Scientist: The target is shikimate kinase from Alphaproteobacteria, with this sequence: MIISLNGWPGVGKLTVGLELADILEGRLLDSHTLFNVAITLTDYRSSEYYDVARRVRDIAFEYVLRLAPSVPVILTNVIATGGPSGFAEEHWQAVCHLARDRKCHLYSATLDCEPDEQVRRMALPSRRAHKKLLSPTIMPELRRTRFLFDDGADYRNTFDNSGSDPHATAVEIASWVRVTLPL

The starting minibinder is: MRELIDFLVYVLVYRPDDPFFSEIIAELAAAYLRKEEGYSPEEIEEFKRELRERLNRALRRRR

Co-folded model of the target and the binder:
Amino acid sequence: MIISLNGWPGVGKLTVGLELADILEGRLLDSHTLFNVAITLTDYRSSEYYDVARRVRDIAFEYVLRLAPSVPVILTNVIATGGPSGFAEEHWQAVCHLARDRKCHLYSATLDCEPDEQVRRMALPSRRAHKKLLSPTIMPELRRTRFLFDDGADYRNTFDNSGSDPHATAVEIASWVRVTLPL
Amino acid sequence: MRELIDFLVYVLVYRPDDPFFSEIIAELAAAYLRKEEGYSPEEIEEFKRELRERLNRALRRRR
Repeated sequence: MIISLNGWPGVGKLTVGLELADILEGRLLDSHTLFNVAITLTDYRSSEYYDVARRVRDIAFEYVLRLAPSVPVILTNVIATGGPSGFAEEHWQAVCHLARDRKCHLYSATLDCEPDEQVRRMALPSRRAHKKLLSPTIMPELRRTRFLFDDGADYRNTFDNSGSDPHATAVEIASWVRVTLPL
Repeated sequence: MRELIDFLVYVLVYRPDDPFFSEIIAELAAAYLRKEEGYSPEEIEEFKRELRERLNRALRRRR
């Protein structure tokens, strides 16, 4: 199986993903791993940045295909509408193609948490910036005008990670994946 | 403008979340500056340029 943990920054994708990989005896390949070479060696969001990111993704996905088919692979993503580059859509199609090439099911687990908790977890640097940007305008506008998507996944669900226990959330996801296994 | 850029640099560099989010939040911040602060198209382009330059510097130093 391939599991995509999708969600806005601050909802706990990495911590839940680590716990989930342990529970399922799988491999976590988080999105930051795919972009570190591009971040280091190119100008942020340049055409070269995206080209390097695609090349690293191609290599990483080739090695996912080399894992035994029974090994769960867990990805973390922010697959959402409204990015002018179109890279989120392209990346999601690459994930869908990976699952087809691997001949396994693609699960999309969308993580969410209470908006106030999400803001707190983002560890904002100043009270002025927080008040101007997150509380009254930009974060509510993000949630109103941009949409996470996972069309093309075989199984889709949403999980609340507002609590302080990412292990409990990972157990819920593991239970969901296990009950949806094909007969 | 500078406080907004400092905030965005902090969020995007210190929170190693998916870089897809950076372009979404930059567009929302630009829309805010245009609508609520009356920024011209030229001022919006300066904001985007300064944000990119600051992000490049901060991301490379974070190593």

Colleague: All the structures and binding outcomes here come from computer predictions, not from measurements.

Scientist: What does p.Phe20Val do in the binder's second helix?

Colleague: It makes the binder more likely to bind, by the model, and this variant becomes the running best. Phenylalanine lies against the target's Phe35, Val78, Phe87, Ala88 and His91, while valine keeps only Val78 and Ala88. The binder's Ile24 also picks up the target's Trp8 and Gly82, so a smaller hydrophobic group may let the helix seat better.

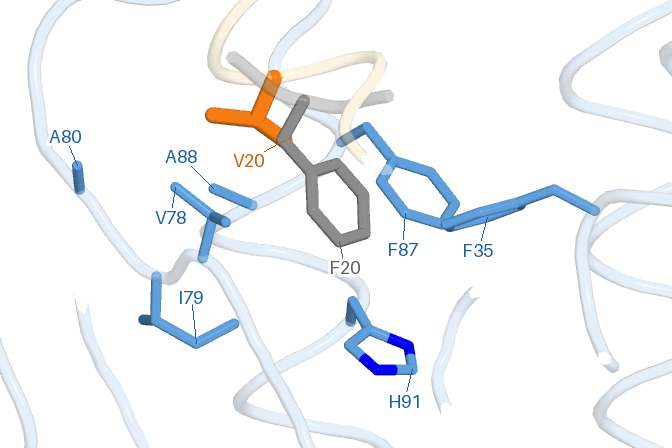
The p.Phe20Val site near the target's Val78, Phe87 and Ala88, with the old side chain gray, the new one orange and target residues blue. Throughout, dashed lines are the polar contacts of just the one model drawn; the discussion ignores those that don't recur across predictions.

Scientist: What about p.Asp17Pro/p.Pro19Phe/p.Leu28Val, spanning that helix and the loop before it?

Colleague: The predicted chance of binding is about the same, so the running best stands. Pro17 makes a backbone hydrogen bond to the target's His32, Phe19 extends to its Ile39, Ala53 and Phe87, and Val28 trades its Ile138 for Arg146. Other contacts disappear, so gains and losses may cancel.

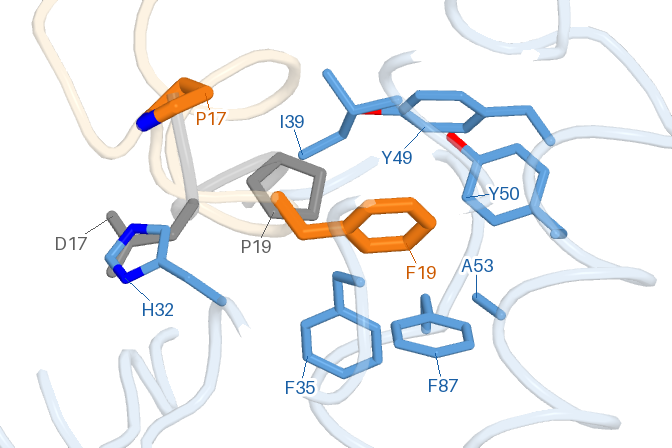
The p.Asp17Pro and p.Pro19Phe sites with the target's His32, Phe35, Ile39 and Tyr49.

Scientist: And p.Ile24Glu, in the second helix?

Colleague: By the model, that variant is far less likely to bind, and it is dropped. Isoleucine nestles against the target's Trp8, Gly82, Gly83 and Arg146. With glutamate there is no reliable bound structure. Burying a charge there probably costs too much, even with an arginine nearby.

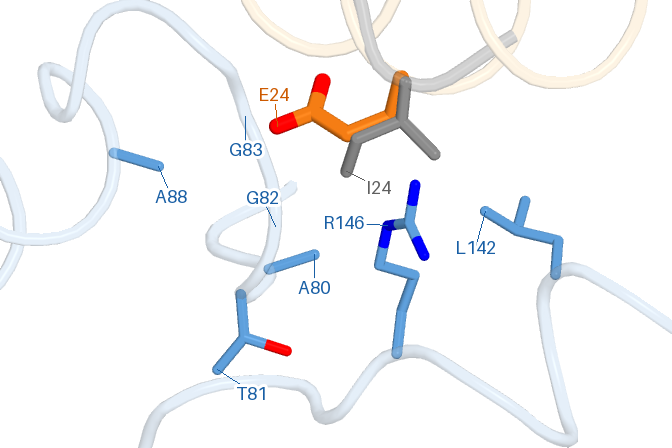
The p.Ile24Glu site with the target's Gly82, Gly83 and Arg146.

Scientist: How does p.Phe7Leu fare in the first helix?

Colleague: It is about as likely to bind, by the model, and is not kept. Contact moves from the target's His130 and Leu134 to its Ala129 and Lys132, suggesting this patch has no strict need for a ring.

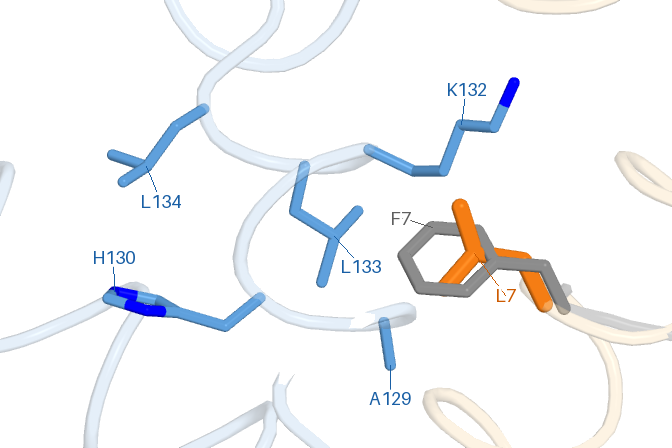
The p.Phe7Leu site with the target's Ala129, His130, Lys132 and Leu134.

Scientist: Suppose we combine p.Phe21Leu/p.Ser22Lys/p.Arg62Lys.

Colleague: Binding becomes far less likely in the model, so all three are discarded. In the running best, the second helix sets Phe21 against the target's Trp8, Pro9 and Met122, and Ser22 against its Tyr44. The binder's tail residue Arg62 hydrogen-bonds to the target's His32. The variant cannot be placed with confidence. Losing the ring or crowding the serine's spot could be responsible, but the mutations are not separated.

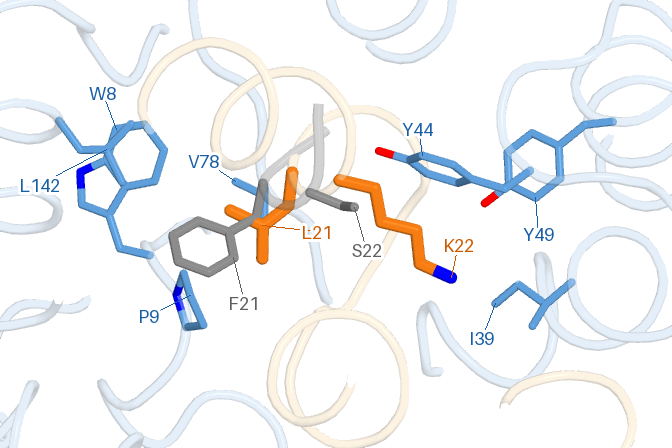
The p.Phe21Leu and p.Ser22Lys sites with the target's Trp8, Pro9 and Tyr44.

Scientist: What happens with p.Leu28Tyr, farther along the second helix?

Colleague: The model makes it much less likely to bind, and leucine stays. Leucine rests on the target's Ile138, Glu141 and Leu142, whereas tyrosine yields no trustworthy complex. The long, rigid ring is probably too large for the space against that target helix.

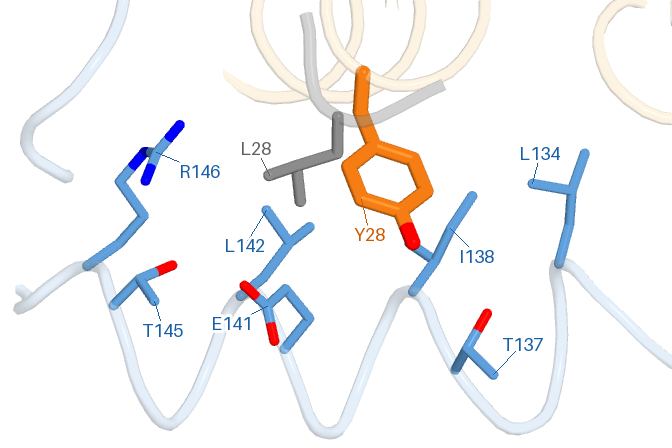
The p.Leu28Tyr site with the target's Ile138, Glu141 and Leu142.

Scientist: And p.Phe7Met/p.Val20Glu/p.Asn56Ser, one in each helix?

Colleague: That combination is less likely to bind, by the model, and is set aside. Met7 shifts to the target's Ala129 and Leu133. Glu20 leaves the target's Val78 and Ala88 to hydrogen-bond with its Ser85 and the backbone of Gly86 and Phe87, while the binder's Glu23 loses its bond to Ser85. Ser56 keeps a hydrogen bond to the target's Tyr44 backbone but loses Asp43. The new polar bonds may not repay the lost packing, though no single mutation can be blamed.

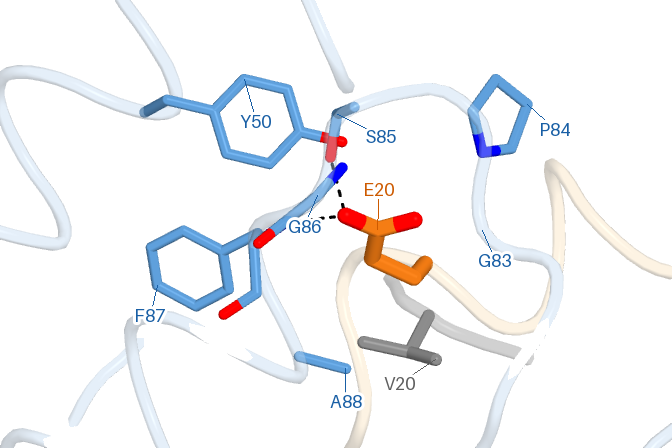
The p.Val20Glu site with the target's Ser85, Gly86, Phe87 and Ala88.

Scientist: What does the first helix make of p.Tyr10Leu?

Colleague: The modelled likelihood of binding hardly moves, and tyrosine stays. It leans on the target's Leu124, while leucine only grazes Ser126. New contacts from the binder's Val11 and Tyr14 may compensate.

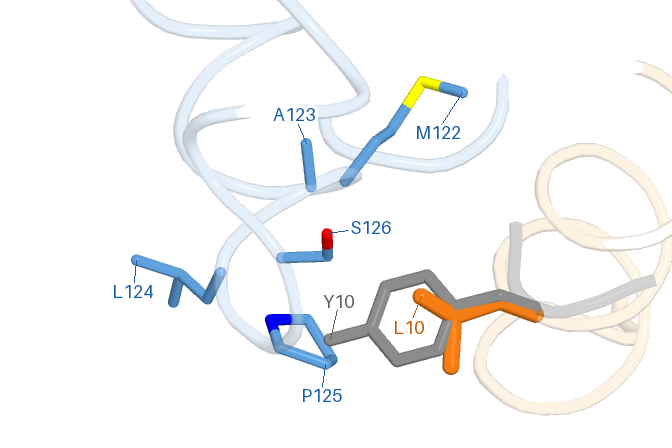
The p.Tyr10Leu site with the target's Leu124, Pro125 and Ser126.

Scientist: What about p.Asp17Pro by itself?

Colleague: This variant is more likely to bind, by the model, and takes over as the running best. Aspartate only brushes the target's His32 and Phe35, but proline sits against His32. It plausibly stiffens the binder's loop and removes a charge that had no good partner. That benefit did not show in the earlier combination.

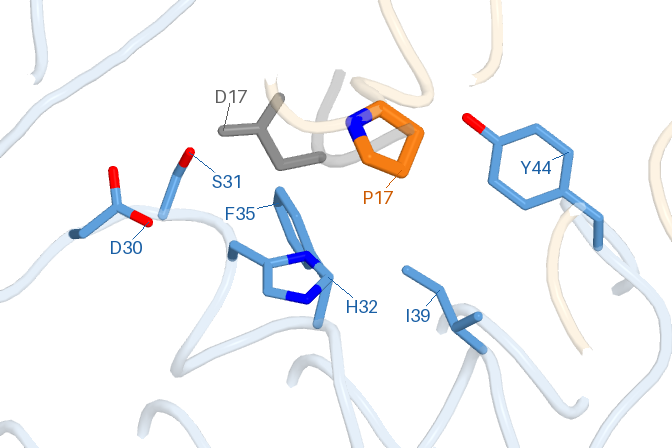
The p.Asp17Pro site with the target's His32, Phe35 and Ile39.

Scientist: And p.Arg62Leu, in the tail?

Colleague: Binding is less likely, by the model, so arginine remains. Neither side chain holds a steady target contact in this comparison, so nothing local explains it. Elsewhere, the binder's Pro17 loses the target's His32 and Pro19 loses its Tyr50, which hints at an indirect effect.

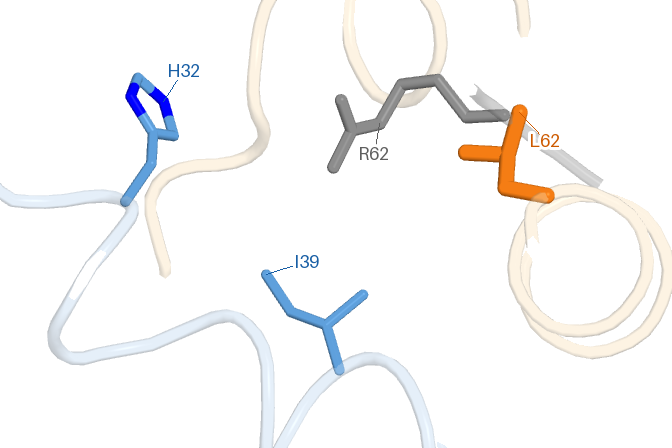
The p.Arg62Leu site with the target's His32 and Ile39.

Scientist: How does p.Arg15Val/p.Pro16Phe/p.Leu28Val come out?

Colleague: It comes out more likely to bind in the model, and all three enter the running best. At the end of the first helix, position 15 merely skims the target with either residue. In the loop, Pro16 touches only the target's His32, while Phe16 also reaches its Pro9, Lys13 and Val78. Val28 keeps the target's Glu141 and Leu142 and adds Ile138 and Arg146. The ring may fill empty space, but credit belongs to the set, and Val28 also appeared in a neutral variant.

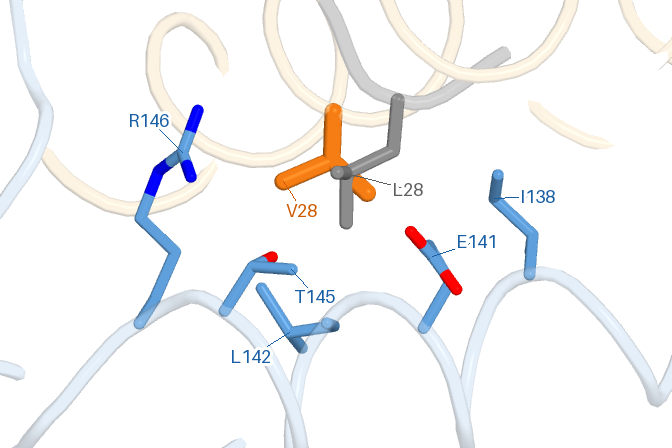
The p.Leu28Val site with the target's Ile138, Glu141, Leu142 and Arg146.

Scientist: What does p.Tyr32Arg do, late in the second helix?

Colleague: It leaves the binder about as likely to bind, by the model, and is not adopted. Tyrosine lies on the target's Ile138 and Glu141. Arginine instead hydrogen-bonds to its Thr137, with no salt bridge to Glu141, apparently an even trade.

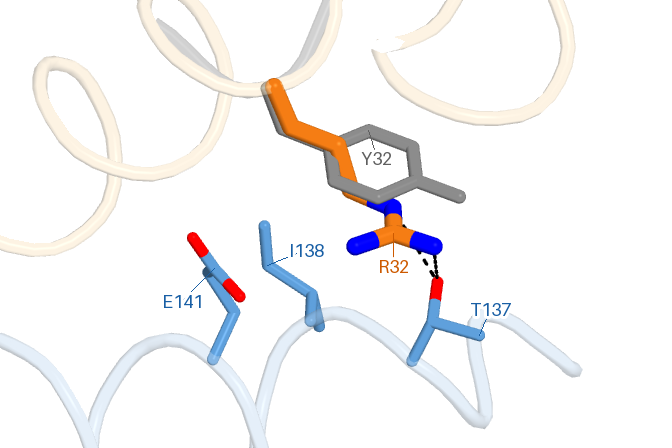
The p.Tyr32Arg site with the target's Thr137, Ile138 and Glu141.

Scientist: Back in the loop, what about p.Pro17Thr?

Colleague: By the model it is less likely to bind, and proline is retained. Threonine preserves the backbone hydrogen bond to the target's His32 and the contact with Ile39, but no longer packs against His32. Since proline also beats aspartate, its ring seems to matter for packing, loop shape or both.

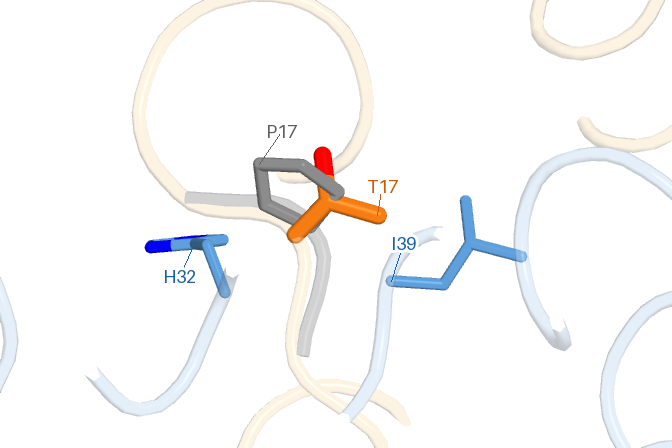
The p.Pro17Thr site with the target's His32 and Ile39.

Scientist: And p.Glu27Lys, in the second helix?

Colleague: That variant is far less likely to bind, by the model, and is rejected. Glutamate forms a salt bridge with the target's Arg45 and touches Pro84. Lysine finds a hydrogen bond to the target's Gly82 backbone but brings positive charge close to its Arg146. The binder's Glu23 also loses some hold on the target's Ser85. Attraction has probably turned into repulsion.

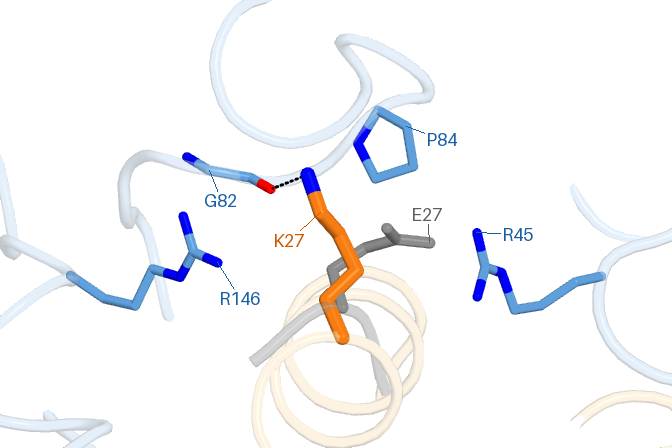
The p.Glu27Lys site with the target's Arg45, Gly82, Pro84 and Arg146.

Scientist: What follows from p.Tyr32Phe?

Colleague: The predicted chance of binding is essentially unchanged, as is the running best. Phenylalanine keeps the target's Ile138 and exchanges Glu141 for Thr137, so the tyrosine hydroxyl appears to add little.

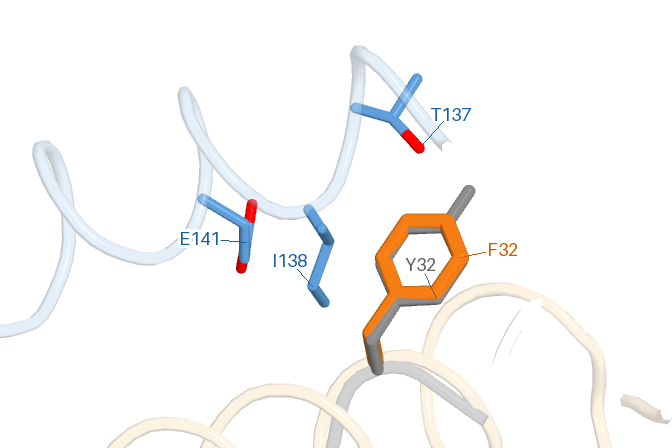
The p.Tyr32Phe site with the target's Thr137, Ile138 and Glu141.

Scientist: How about p.Ile24Tyr?

Colleague: The model finds it much less likely to bind, so isoleucine stays. Here isoleucine fits against the target's Trp8, Ala80 and Arg146, and tyrosine gives no dependable bound arrangement. Taken with the glutamate result, this suggests a tight site that accepts neither bulk nor negative charge.

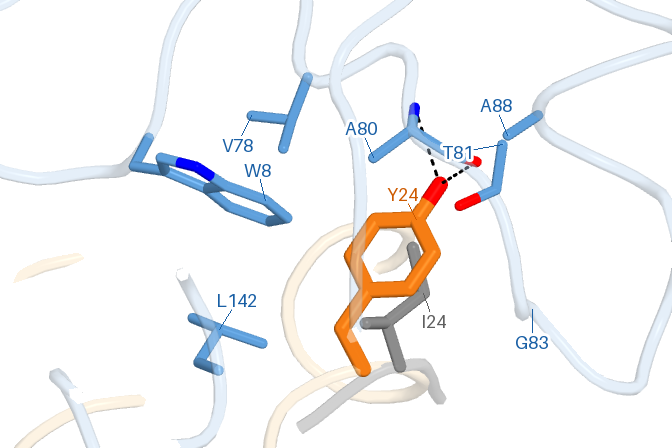
The p.Ile24Tyr site with the target's Trp8, Ala80 and Leu142.

Scientist: And p.Ser22Val?

Colleague: It is less likely to bind, by the model, and is not carried forward. Valine still touches the target's Tyr44, but the backbone hydrogen bond to it disappears. The binder's Phe16 also slides from the target's Pro9, Lys13 and Val78 to its Ser31 and Ile39. The branched side chain may push the helix and the adjoining loop out of position.

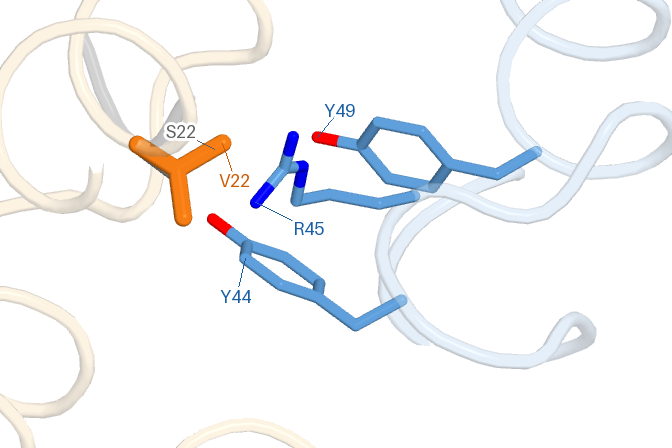
The p.Ser22Val site with the target's Tyr44, Arg45 and Tyr49.

Scientist: What about p.Tyr32Leu/p.Glu37Ile, toward the end of the second helix?

Colleague: The pair is more likely to bind, by the model, and becomes the running best. Leu32 holds the same target residues as tyrosine, Ile138 and Glu141. Glu37 has no lasting contact, whereas Ile37 meets the target's Leu134. In the first helix, the binder's Leu4 also gains that leucine, and Glu3 hydrogen-bonds to the target's Ser135. A larger hydrophobic patch is a plausible reason, although neither mutation is tested alone.

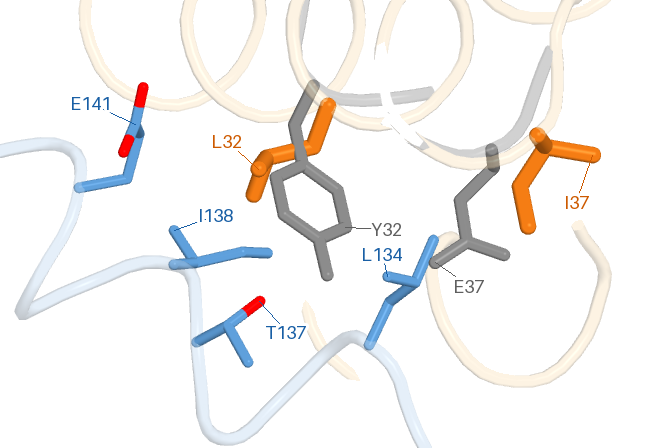
The p.Tyr32Leu and p.Glu37Ile sites with the target's Leu134, Ile138 and Glu141.

Scientist: Which design is best overall?

Colleague: That one, which the model rates far more likely to bind than the start. It carries p.Arg15Val/p.Pro16Phe/p.Asp17Pro/p.Phe20Val/p.Leu28Val/p.Tyr32Leu/p.Glu37Ile, and its sequence is: MRELIDFLVYVLVYVFPDPVFSEIIAEVAAALLRKEIGYSPEEIEEFKRELRERLNRALRRRR

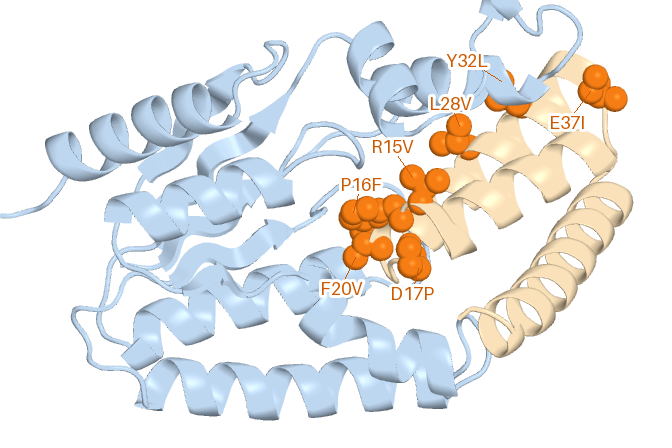
The whole final complex, with the target pale blue, the binder pale orange and side chains that differ from the start as orange spheres.

Scientist: So what does this target want from a binder?

Colleague: The predictions favor a second helix with compact hydrophobic side chains: Val20 against the target's Val78 and Ala88, Ile24 against its Trp8 and Ala80, and valine or leucine at 28 against its Leu142. The binder's Phe21 adds a ring on the target's Trp8 and Pro9, though its role is not isolated. Alongside, they favor a small Ser22 at the target's Tyr44 and an acidic residue at 27, near its Arg45 and Arg146. The binder's Glu23 pairs with that same Arg45.

In the loop they favor Pro17 against the target's His32 and, as part of a set, Phe16 beside it. They also favor Leu32 with Ile37, covering the target's Ile138 and Leu134, and keeping the binder's Arg62, for unclear reasons. Binder positions 7, 10 and 32 tolerate the single changes tried. The predictions argue against tyrosine at 24 or 28, glutamate at 24, lysine at 27, valine at 22 and giving up the proline at 17.